# Designing a minibinder against NinB from Burkholderiales

A tryptophan set in a loop is the landmark of this site on the target, the NinB protein from Burkholderiales. Beside the loop, helices present a mix of hydrophobic, polar and charged side chains. The binder is a helical minibinder of 87 residues.

Target sequence: MSDAFDRICRTKEQAHEAARQGYAHAQAILSNGAPVRVLVEQQEDDRSVQQNRFYWGPVLSEISEQAVIEGQRWVSEAWHELFRRQFLGYEVVKVRVAGKKRPTIIRRLRSTTKLKVRAMGNYLDQVQAFAATDLGVRFSVPKWQEYQG

Starting binder: NELKEEIARLKQILADIEEQLANLPRRVAESYNPEVASNTSDEELEEALKKLFKSKGIDYELLPIMYEVNKKKLREVIEELEEEEAQ

In silico complex, binder last:
Amino acid sequence: MSDAFDRICRTKEQAHEAARQGYAHAQAILSNGAPVRVLVEQQEDDRSVQQNRFYWGPVLSEISEQAVIEGQRWVSEAWHELFRRQFLGYEVVKVRVAGKKRPTIIRRLRSTTKLKVRAMGNYLDQVQAFAATDLGVRFSVPKWQEYQG
Amino acid sequence: NELKEEIARLKQILADIEEQLANLPRRVAESYNPEVASNTSDEELEEALKKLFKSKGIDYELLPIMYEVNKKKLREVIEELEEEEAQ
């Protein structure tokens, strides 16, 4: 029983069949006296994972190592905060607040974790172009599609 | 003992960052032109620095954020090393 039951489902019919098969797998484990954990979570796109690893890996790391502002280098997290403000910026959100008739309008800083593959790709292109042109950074991997981290 | 020395060094760097952040407009202006910095108000320096950094492709107002993030990371490293020393 070293193998977990793990299935990717893209339709309701696939989810129903996976649930049926998972229940049978769980019954076998329980019959042997062992406990079972059941986990259902949203499947993350493999391209999104690759893009995120590329961003936090070579992109931010190589900028952190090579770029100098104010006579010093900065951690990857500092560059991340700079880039998301510079290239993604804020969005306007309407929020209902108890006791008010009209929704309150607030600004919310956009997050890279909510970007879909195409938008994240564009963001990466903007970051790398800026870093190469304005910060003098040379990247070992020019495109997220080529990153095998 | 080397661990205690490393912790002390990192704490000094953290203190330096806090001082730099508290005096950011004037400290940056001094690195570029000390004489002008001494004769110019903080507000005028900040406006001039915003224009200078914009020409470099960087929003000057984002520098404090970068300092705070660097400072937070340094604190995390210090705390981790202090836990190791205590064991």

All structures here are computed, and the effect of each change is inferred from those predictions rather than measured. Each candidate is compared with the template, the best design so far, which is initially the starting binder.

## 1. Leucine 62 to asparagine

Leu62, in the binder's fifth helix, rests against the target's Leu82 and Arg85. The asparagine variant's predicted affinity for the target decreases. It cannot be placed reliably on NinB, possibly because a polar amide is a poor partner for leucine and the hydrocarbon stem of arginine.

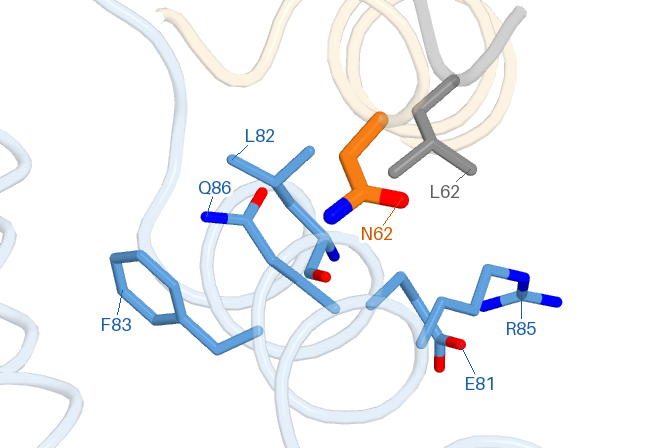
Leucine 62 to asparagine, laid onto the template's pose near target Leu82, Arg85 and Gln86, with the old side chain gray, the new one orange and target residues blue. Each close-up shows one of several predicted models, with close polar atoms joined by dashes; some don't hold up in repeat predictions, and the text doesn't count them.

## 2. Methionine 66 to threonine

One helical turn along, the binder's Met66 nestles among target Trp74, Ala78, Trp79 and Leu82. The model suggests that threonine leaves affinity lower than before. No dependable binding geometry emerges. A short, partly polar side chain probably cannot fill this hydrophobic patch.

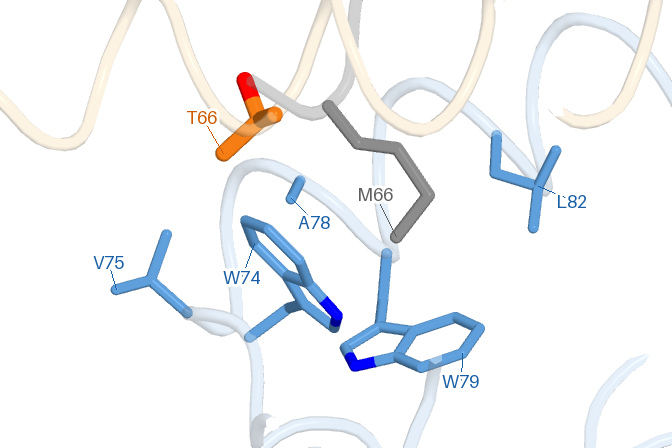
Methionine 66 to threonine, with target Trp74, Ala78, Trp79 and Leu82.

## 3. Tyrosine 67 to valine

The binder's Tyr67 lies against target Trp74 and hydrogen bonds to target Glu70. For binding, valine is predicted to be unfavorable. The candidate's placement is uncertain, but valine has neither a ring nor a hydroxyl, and either loss could matter.

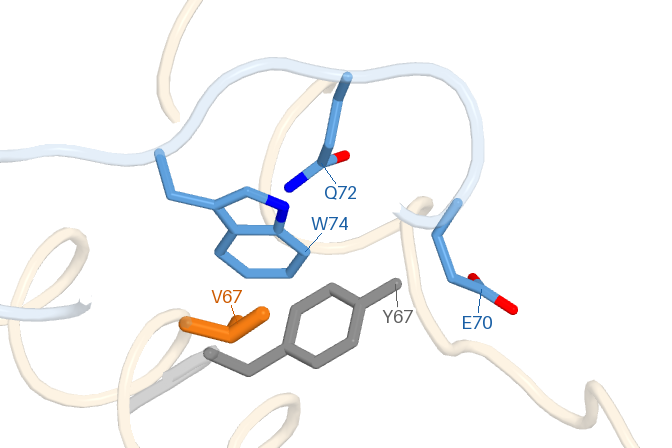
Tyrosine 67 to valine, laid onto the template's pose, with target Glu70, Gln72 and Trp74.

## 4. Lysine 56 to glutamate

Lys56, in the binder's fourth helix, only grazes target Asp134. When introduced into this binder, glutamate impairs predicted binding. The model settles on no clear arrangement. Losing a positive charge near the aspartate is a plausible cause, since charges interact without close contact.

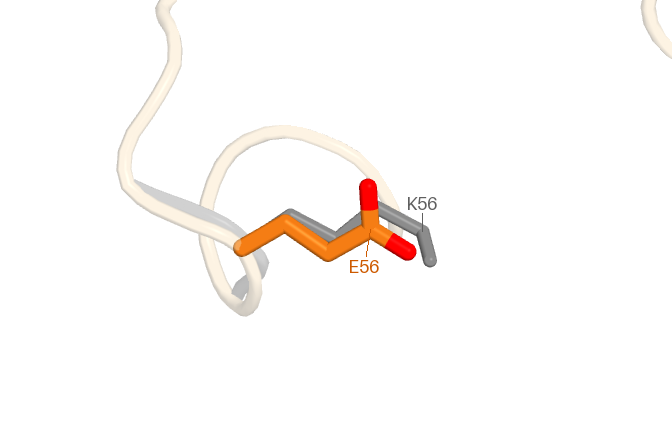
Lysine 56 to glutamate, with no target residue near enough to draw.

## 5. Asparagine 70 to glutamine

Asn70, in the binder's fifth helix, touches target Trp74 and Val75 and hydrogen bonds to the latter's backbone. The glutamine variant's predicted affinity increases greatly, and this candidate becomes the template.

The binder's Gln70 keeps those contacts and also hydrogen bonds to the backbone of target Arg73. Glutamine carries the same amide as asparagine on a stem one methylene longer. That reach probably lets the amide, which both donates and accepts hydrogen bonds, pair more fully with the exposed backbone of the target's loop.

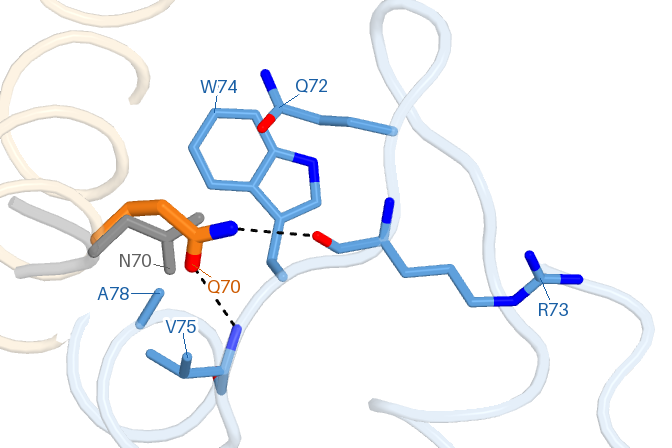
Asparagine 70 to glutamine, with target Arg73, Trp74 and Val75.

## 6. Methionine 66 to aspartate

In the new template, Met66 still meets target Trp74, Ala78, Trp79 and Leu82. The model suggests that aspartate leaves affinity far lower than before. It offers no trustworthy complex. Aspartate is short, and stripping water from its charge to bury it among nonpolar groups is likely to be costly.

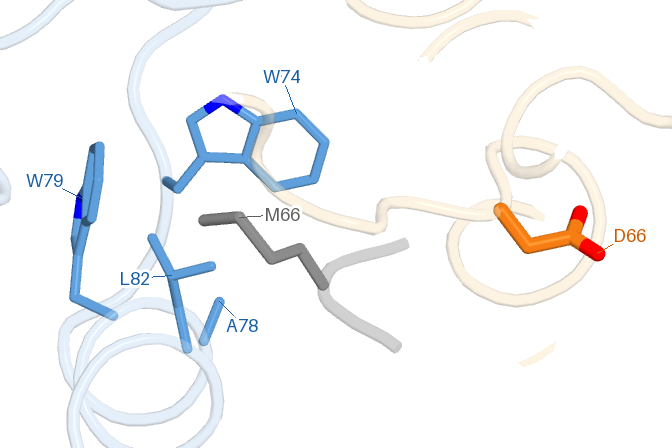
Methionine 66 to aspartate, laid onto the template's pose, with target Trp74, Ala78, Trp79 and Leu82.

## 7. Methionine 66 to isoleucine

Isoleucine offers a similarly sized hydrophobic side chain to the target patch that the binder's Met66 occupies. The predicted effect on binding is strongly unfavorable. The binder's position is unresolved, but hydrophobicity alone seems insufficient: isoleucine branches next to the backbone and may not reach where slender, flexible methionine does.

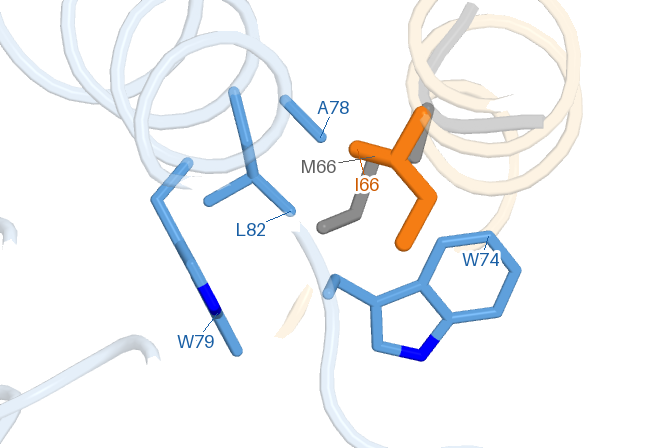
Methionine 66 to isoleucine, with target Trp74, Ala78, Trp79 and Leu82.

## 8. Glycine 57 to methionine

Gly57, in the loop before the binder's fifth helix, hydrogen bonds through its backbone to target Gln86. Introduced here, methionine has essentially no effect on predicted binding and is not carried forward.

Met57 reaches target Ile69, Asp134 and Leu135, while binder Ile58 moves from target Phe130 to Trp79 and Leu82. Target Glu70 gains a salt bridge with binder Arg27 but loses touch with binder Val28 and Leu63. The gains and losses may simply cancel.

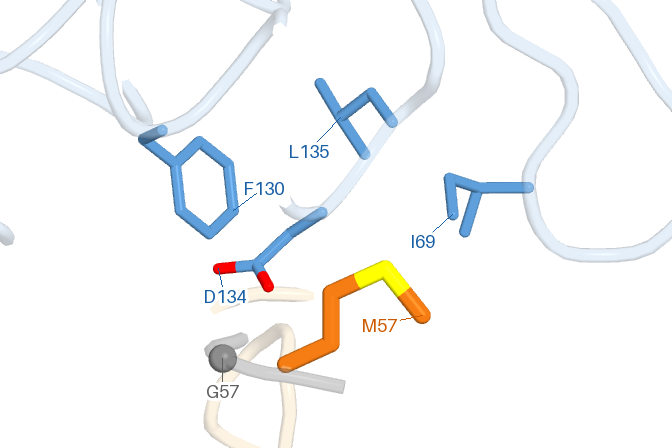
Glycine 57 to methionine, with target Ile69, Phe130, Asp134 and Leu135.

## 9. Leucine 63 to phenylalanine

Leu63, in the binder's fifth helix, leans on target Glu70 and Trp74. The phenylalanine variant's computed affinity decreases sharply. The ring touches target Ile69 and Glu70 but not Trp74, which suggests that it fits poorly in leucine's space beside the tryptophan.

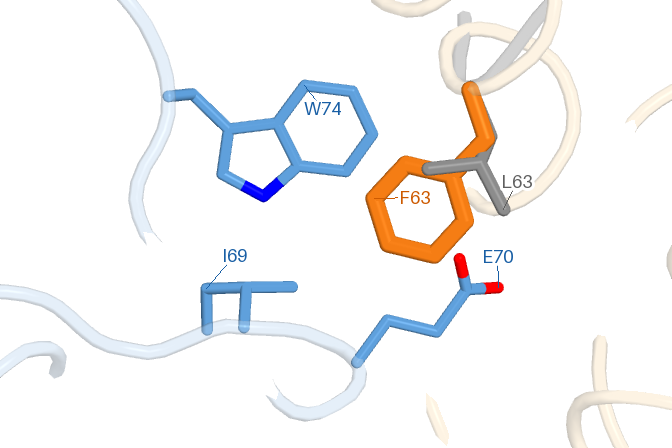
Leucine 63 to phenylalanine, with target Ile69, Glu70 and Trp74.

## 10. Serine 38 to alanine

Ser38, in the binder's third helix, has no lasting contact with NinB. The model suggests that alanine leaves affinity about where it was, so the template stands. Alanine also stays clear of the target, and binder Leu63 loses touch with target Glu70 at no apparent cost.

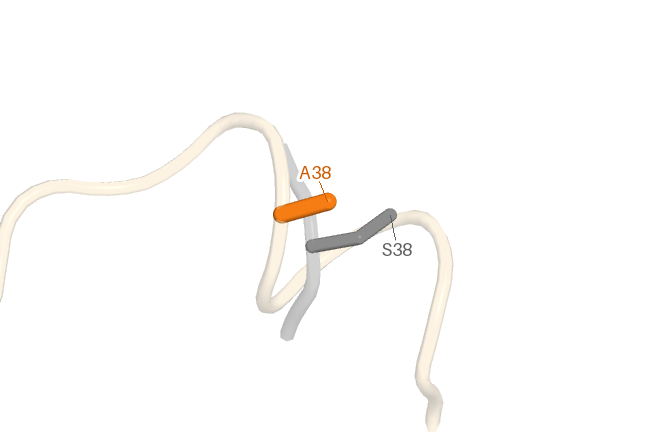
Serine 38 to alanine, with no target residue close enough to show.

## 11. Glutamate 2 to lysine

This change reverses the charge of Glu2, in the binder's first helix, which does not steadily touch the target. The prediction for binding: no appreciable effect, and the change is not kept. Lysine finds no partner on NinB either. Binder Leu63 again parts from target Glu70, hinting that this contact is marginal.

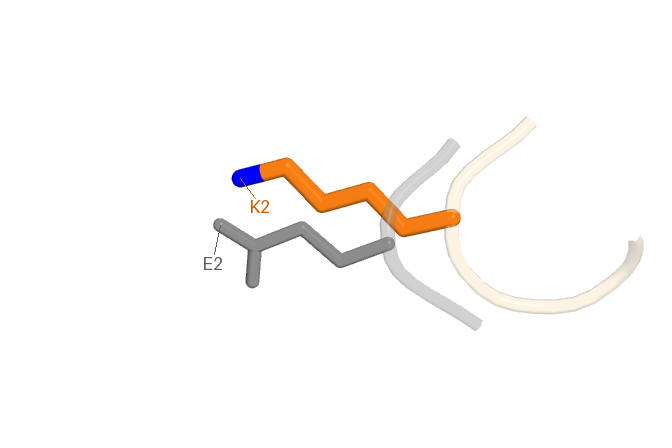
Glutamate 2 to lysine, with no target residue within drawing range.

## 12. Leucine 62 to tryptophan

A large aromatic group replaces the binder's Leu62 against target Leu82 and Arg85. In this binder, tryptophan severely impairs predicted binding. It touches the same target residues, and only the marginal contact of binder Leu63 with target Glu70 disappears. The contacts do not explain the drop, though the bulky ring may strain the fit.

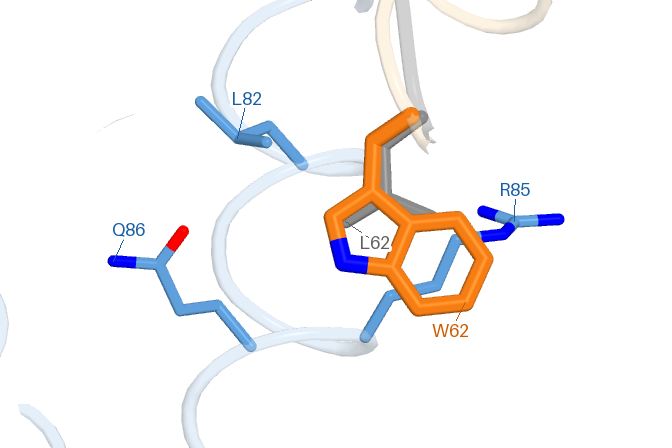
Leucine 62 to tryptophan, with target Leu82, Arg85 and Gln86.

## 13. Lysine 56 to alanine

The template's Lys56 makes only glancing contact with target Phe130 and Asp134. The alanine variant's predicted affinity falls steeply. Alanine brushes the same residues, so the contacts give no explanation. Both alanine and glutamate remove a positive charge, consistent with a longer-range attraction between the lysine and target Asp134.

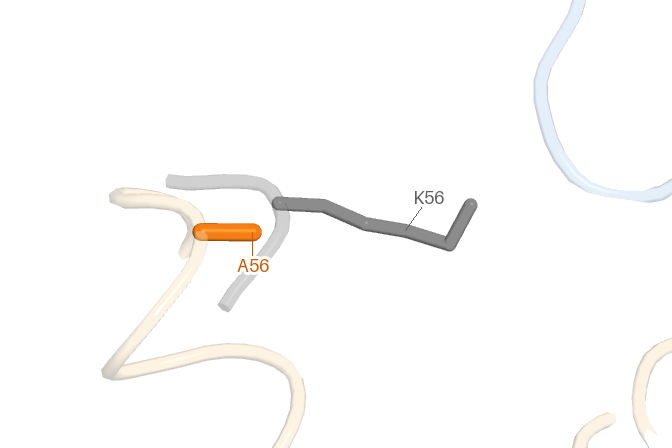
Lysine 56 to alanine, with no target residue near enough to draw.

## 14. Methionine 66 to tyrosine

Tyrosine puts a ring where the binder's Met66 meets target Trp74, Ala78, Trp79 and Leu82. The model suggests that this leaves affinity much lower than before. No reliable docking results, and the rigid ring may be too broad. With threonine, aspartate and isoleucine also faring worse, the patch appears to need methionine's combination of length, flexibility and hydrophobicity.

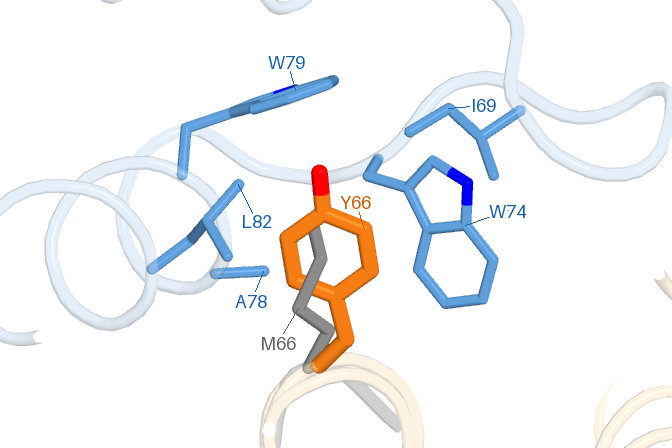
Methionine 66 to tyrosine, with target Ile69, Trp74, Ala78, Trp79 and Leu82.

## 15. Phenylalanine 53 to valine

Phe53, in the binder's fourth helix, rests on target Glu70. For predicted binding, valine is roughly neutral, and the template keeps phenylalanine.

Val53 makes no steady contact with NinB. Target Glu70 also loses binder Val28 and Leu63 but forms a salt bridge with binder Arg27. Binder Lys56 now touches target Ile69 and hydrogen bonds to the backbone of target Val68, while binder Gly57 releases target Gln86. The new contacts may compensate for those lost.

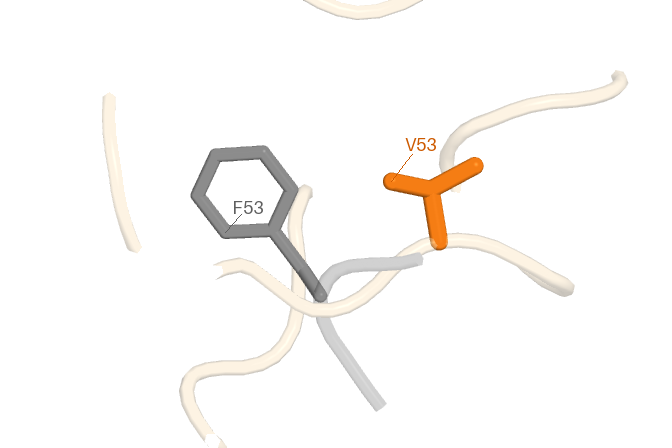
Phenylalanine 53 to valine, with the old binder laid onto the new pose and no target residue close enough to draw.

## 16. Glutamine 70 to threonine

The binder's Gln70 hydrogen bonds to the backbone of target Arg73 and Val75 and lies against Trp74 and Val75. When introduced here, threonine greatly impairs modelled binding. It merely skims target Trp74, Val75 and Ala78, without those hydrogen bonds, and binder Lys73 loses touch with target Val75. As with asparagine, a polar group on a shorter stem seems to lack the necessary reach.

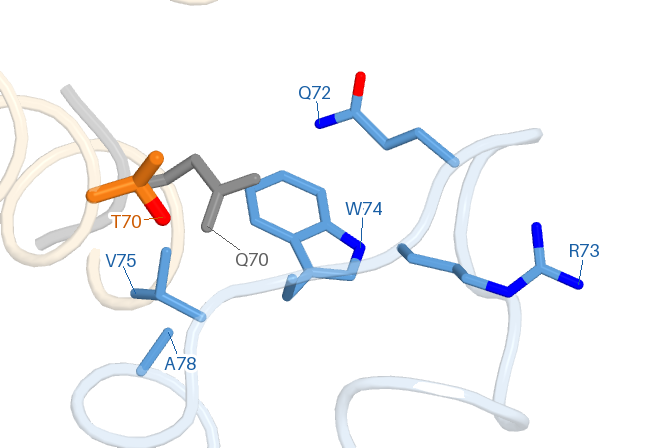
Glutamine 70 to threonine, with target Arg73, Trp74, Val75 and Ala78.

## 17. Lysine 73 to tyrosine

Lys73, in the binder's fifth helix, contacts target Val75 and Glu77, forming a salt bridge with the latter. The tyrosine variant's predicted affinity is roughly maintained, and the template stays as it is.

Tyrosine retains only the contact with target Val75. Elsewhere, binder Leu62 gains target Gln86, and binder Leu63 loses target Glu70. The salt bridge seems dispensable, as is common where water competes for the charges.

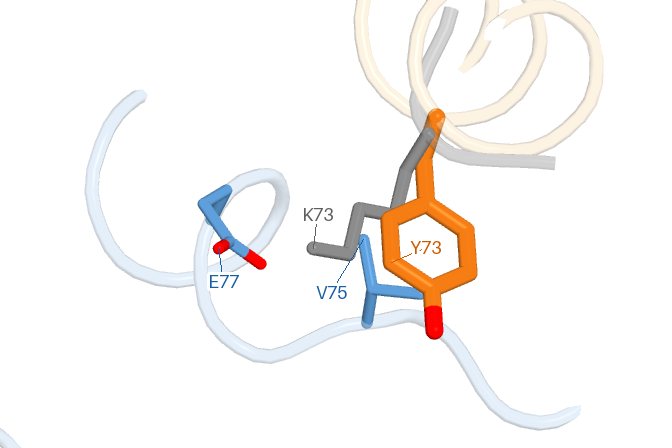
Lysine 73 to tyrosine, with target Val75 and Glu77.

## 18. Phenylalanine 53 to tyrosine

This change adds a hydroxyl to the binder's Phe53, whose ring meets target Glu70. The model suggests that tyrosine leaves affinity higher than before, and this candidate becomes the template.

Tyr53 lies against target Ile69 and Glu70 and hydrogen bonds to the glutamate. Target Gln86 gains a hydrogen bond with the backbone of binder Asp59 and a contact with binder Leu62, while binder Leu63 leaves target Glu70. The benefit probably comes from giving the carboxylate a donor while preserving the ring's packing, perhaps helped by closer seating at target Gln86.

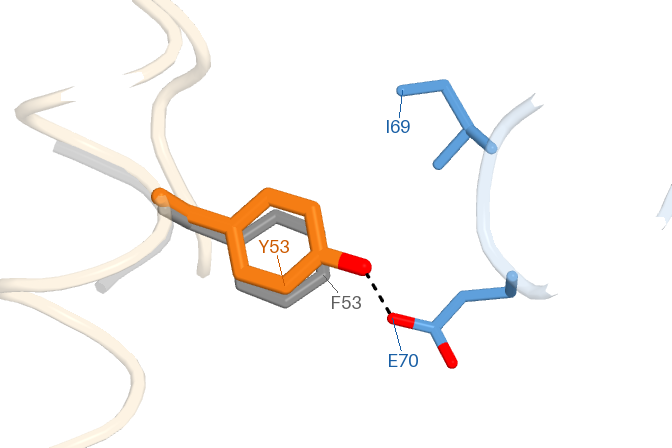
Phenylalanine 53 to tyrosine, with target Ile69 and Glu70.

## 19. Serine 38 to alanine

This change recurs on the template carrying Tyr53, where the binder's Ser38 still has no stable target contact. The predicted effect on binding is negligible, and serine stays. Alanine makes no steady contact either, as expected for a position outside the interface.

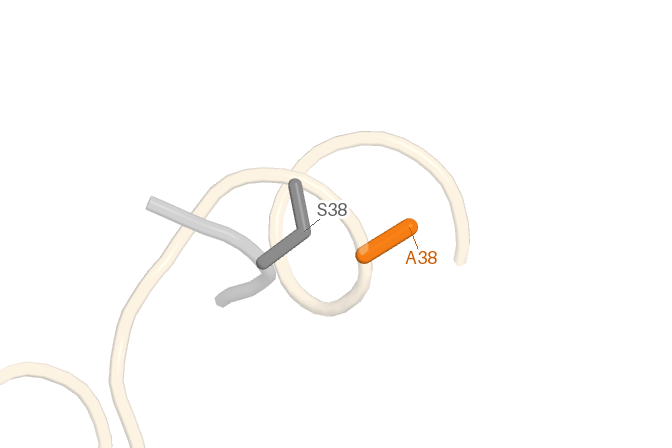
Serine 38 to alanine, with no target residue near enough to show.

## The resulting design

The best design overall is candidate 18, which combines asparagine 70 to glutamine with phenylalanine 53 to tyrosine. Its predicted binding is far better than the starting binder's, and its interface is modelled with confidence.

Final binder: NELKEEIARLKQILADIEEQLANLPRRVAESYNPEVASNTSDEELEEALKKLYKSKGIDYELLPIMYEVQKKKLREVIEELEEEEAQ

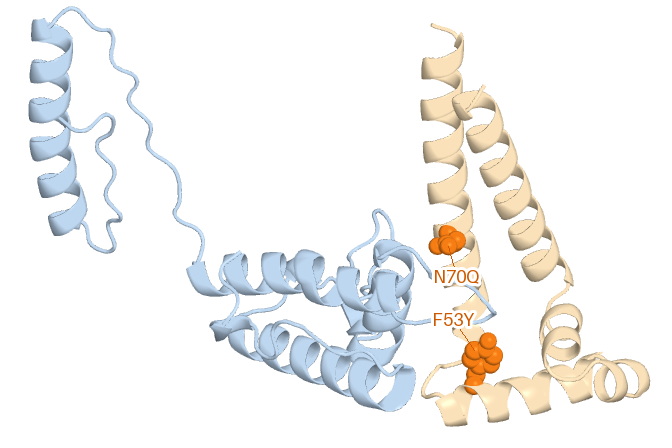
The whole final complex, with the target pale blue, the binder pale orange and side chains that differ from the start as orange spheres.

## What NinB wants from a binder

The predictions favor an interface carried by the binder's fifth helix, with closely fitted hydrophobic side chains. Methionine at 66 suits the patch formed by target Trp74, Ala78, Trp79 and Leu82, and leucine at 62 suits target Leu82 and Arg85. Near target Trp74, leucine at binder position 63 and tyrosine at 67 are preferred, though each is compared with only one alternative.

Around this core, the predictions favor polar groups that reach the target's loop: glutamine at binder position 70 for the backbone of target Arg73 and Val75, and tyrosine at binder position 53 for target Glu70. They also favor keeping binder Lys56 despite its scant contact.

The changes to avoid, by these predictions, are shorter side chains at binder position 70, short polar, branched or aromatic ones at 66, asparagine or tryptophan at 62, phenylalanine at 63, valine at 67, and loss of the positive charge at 56. Binder positions 2, 38, 57 and 73 tolerate the changes tried, with no predicted gain.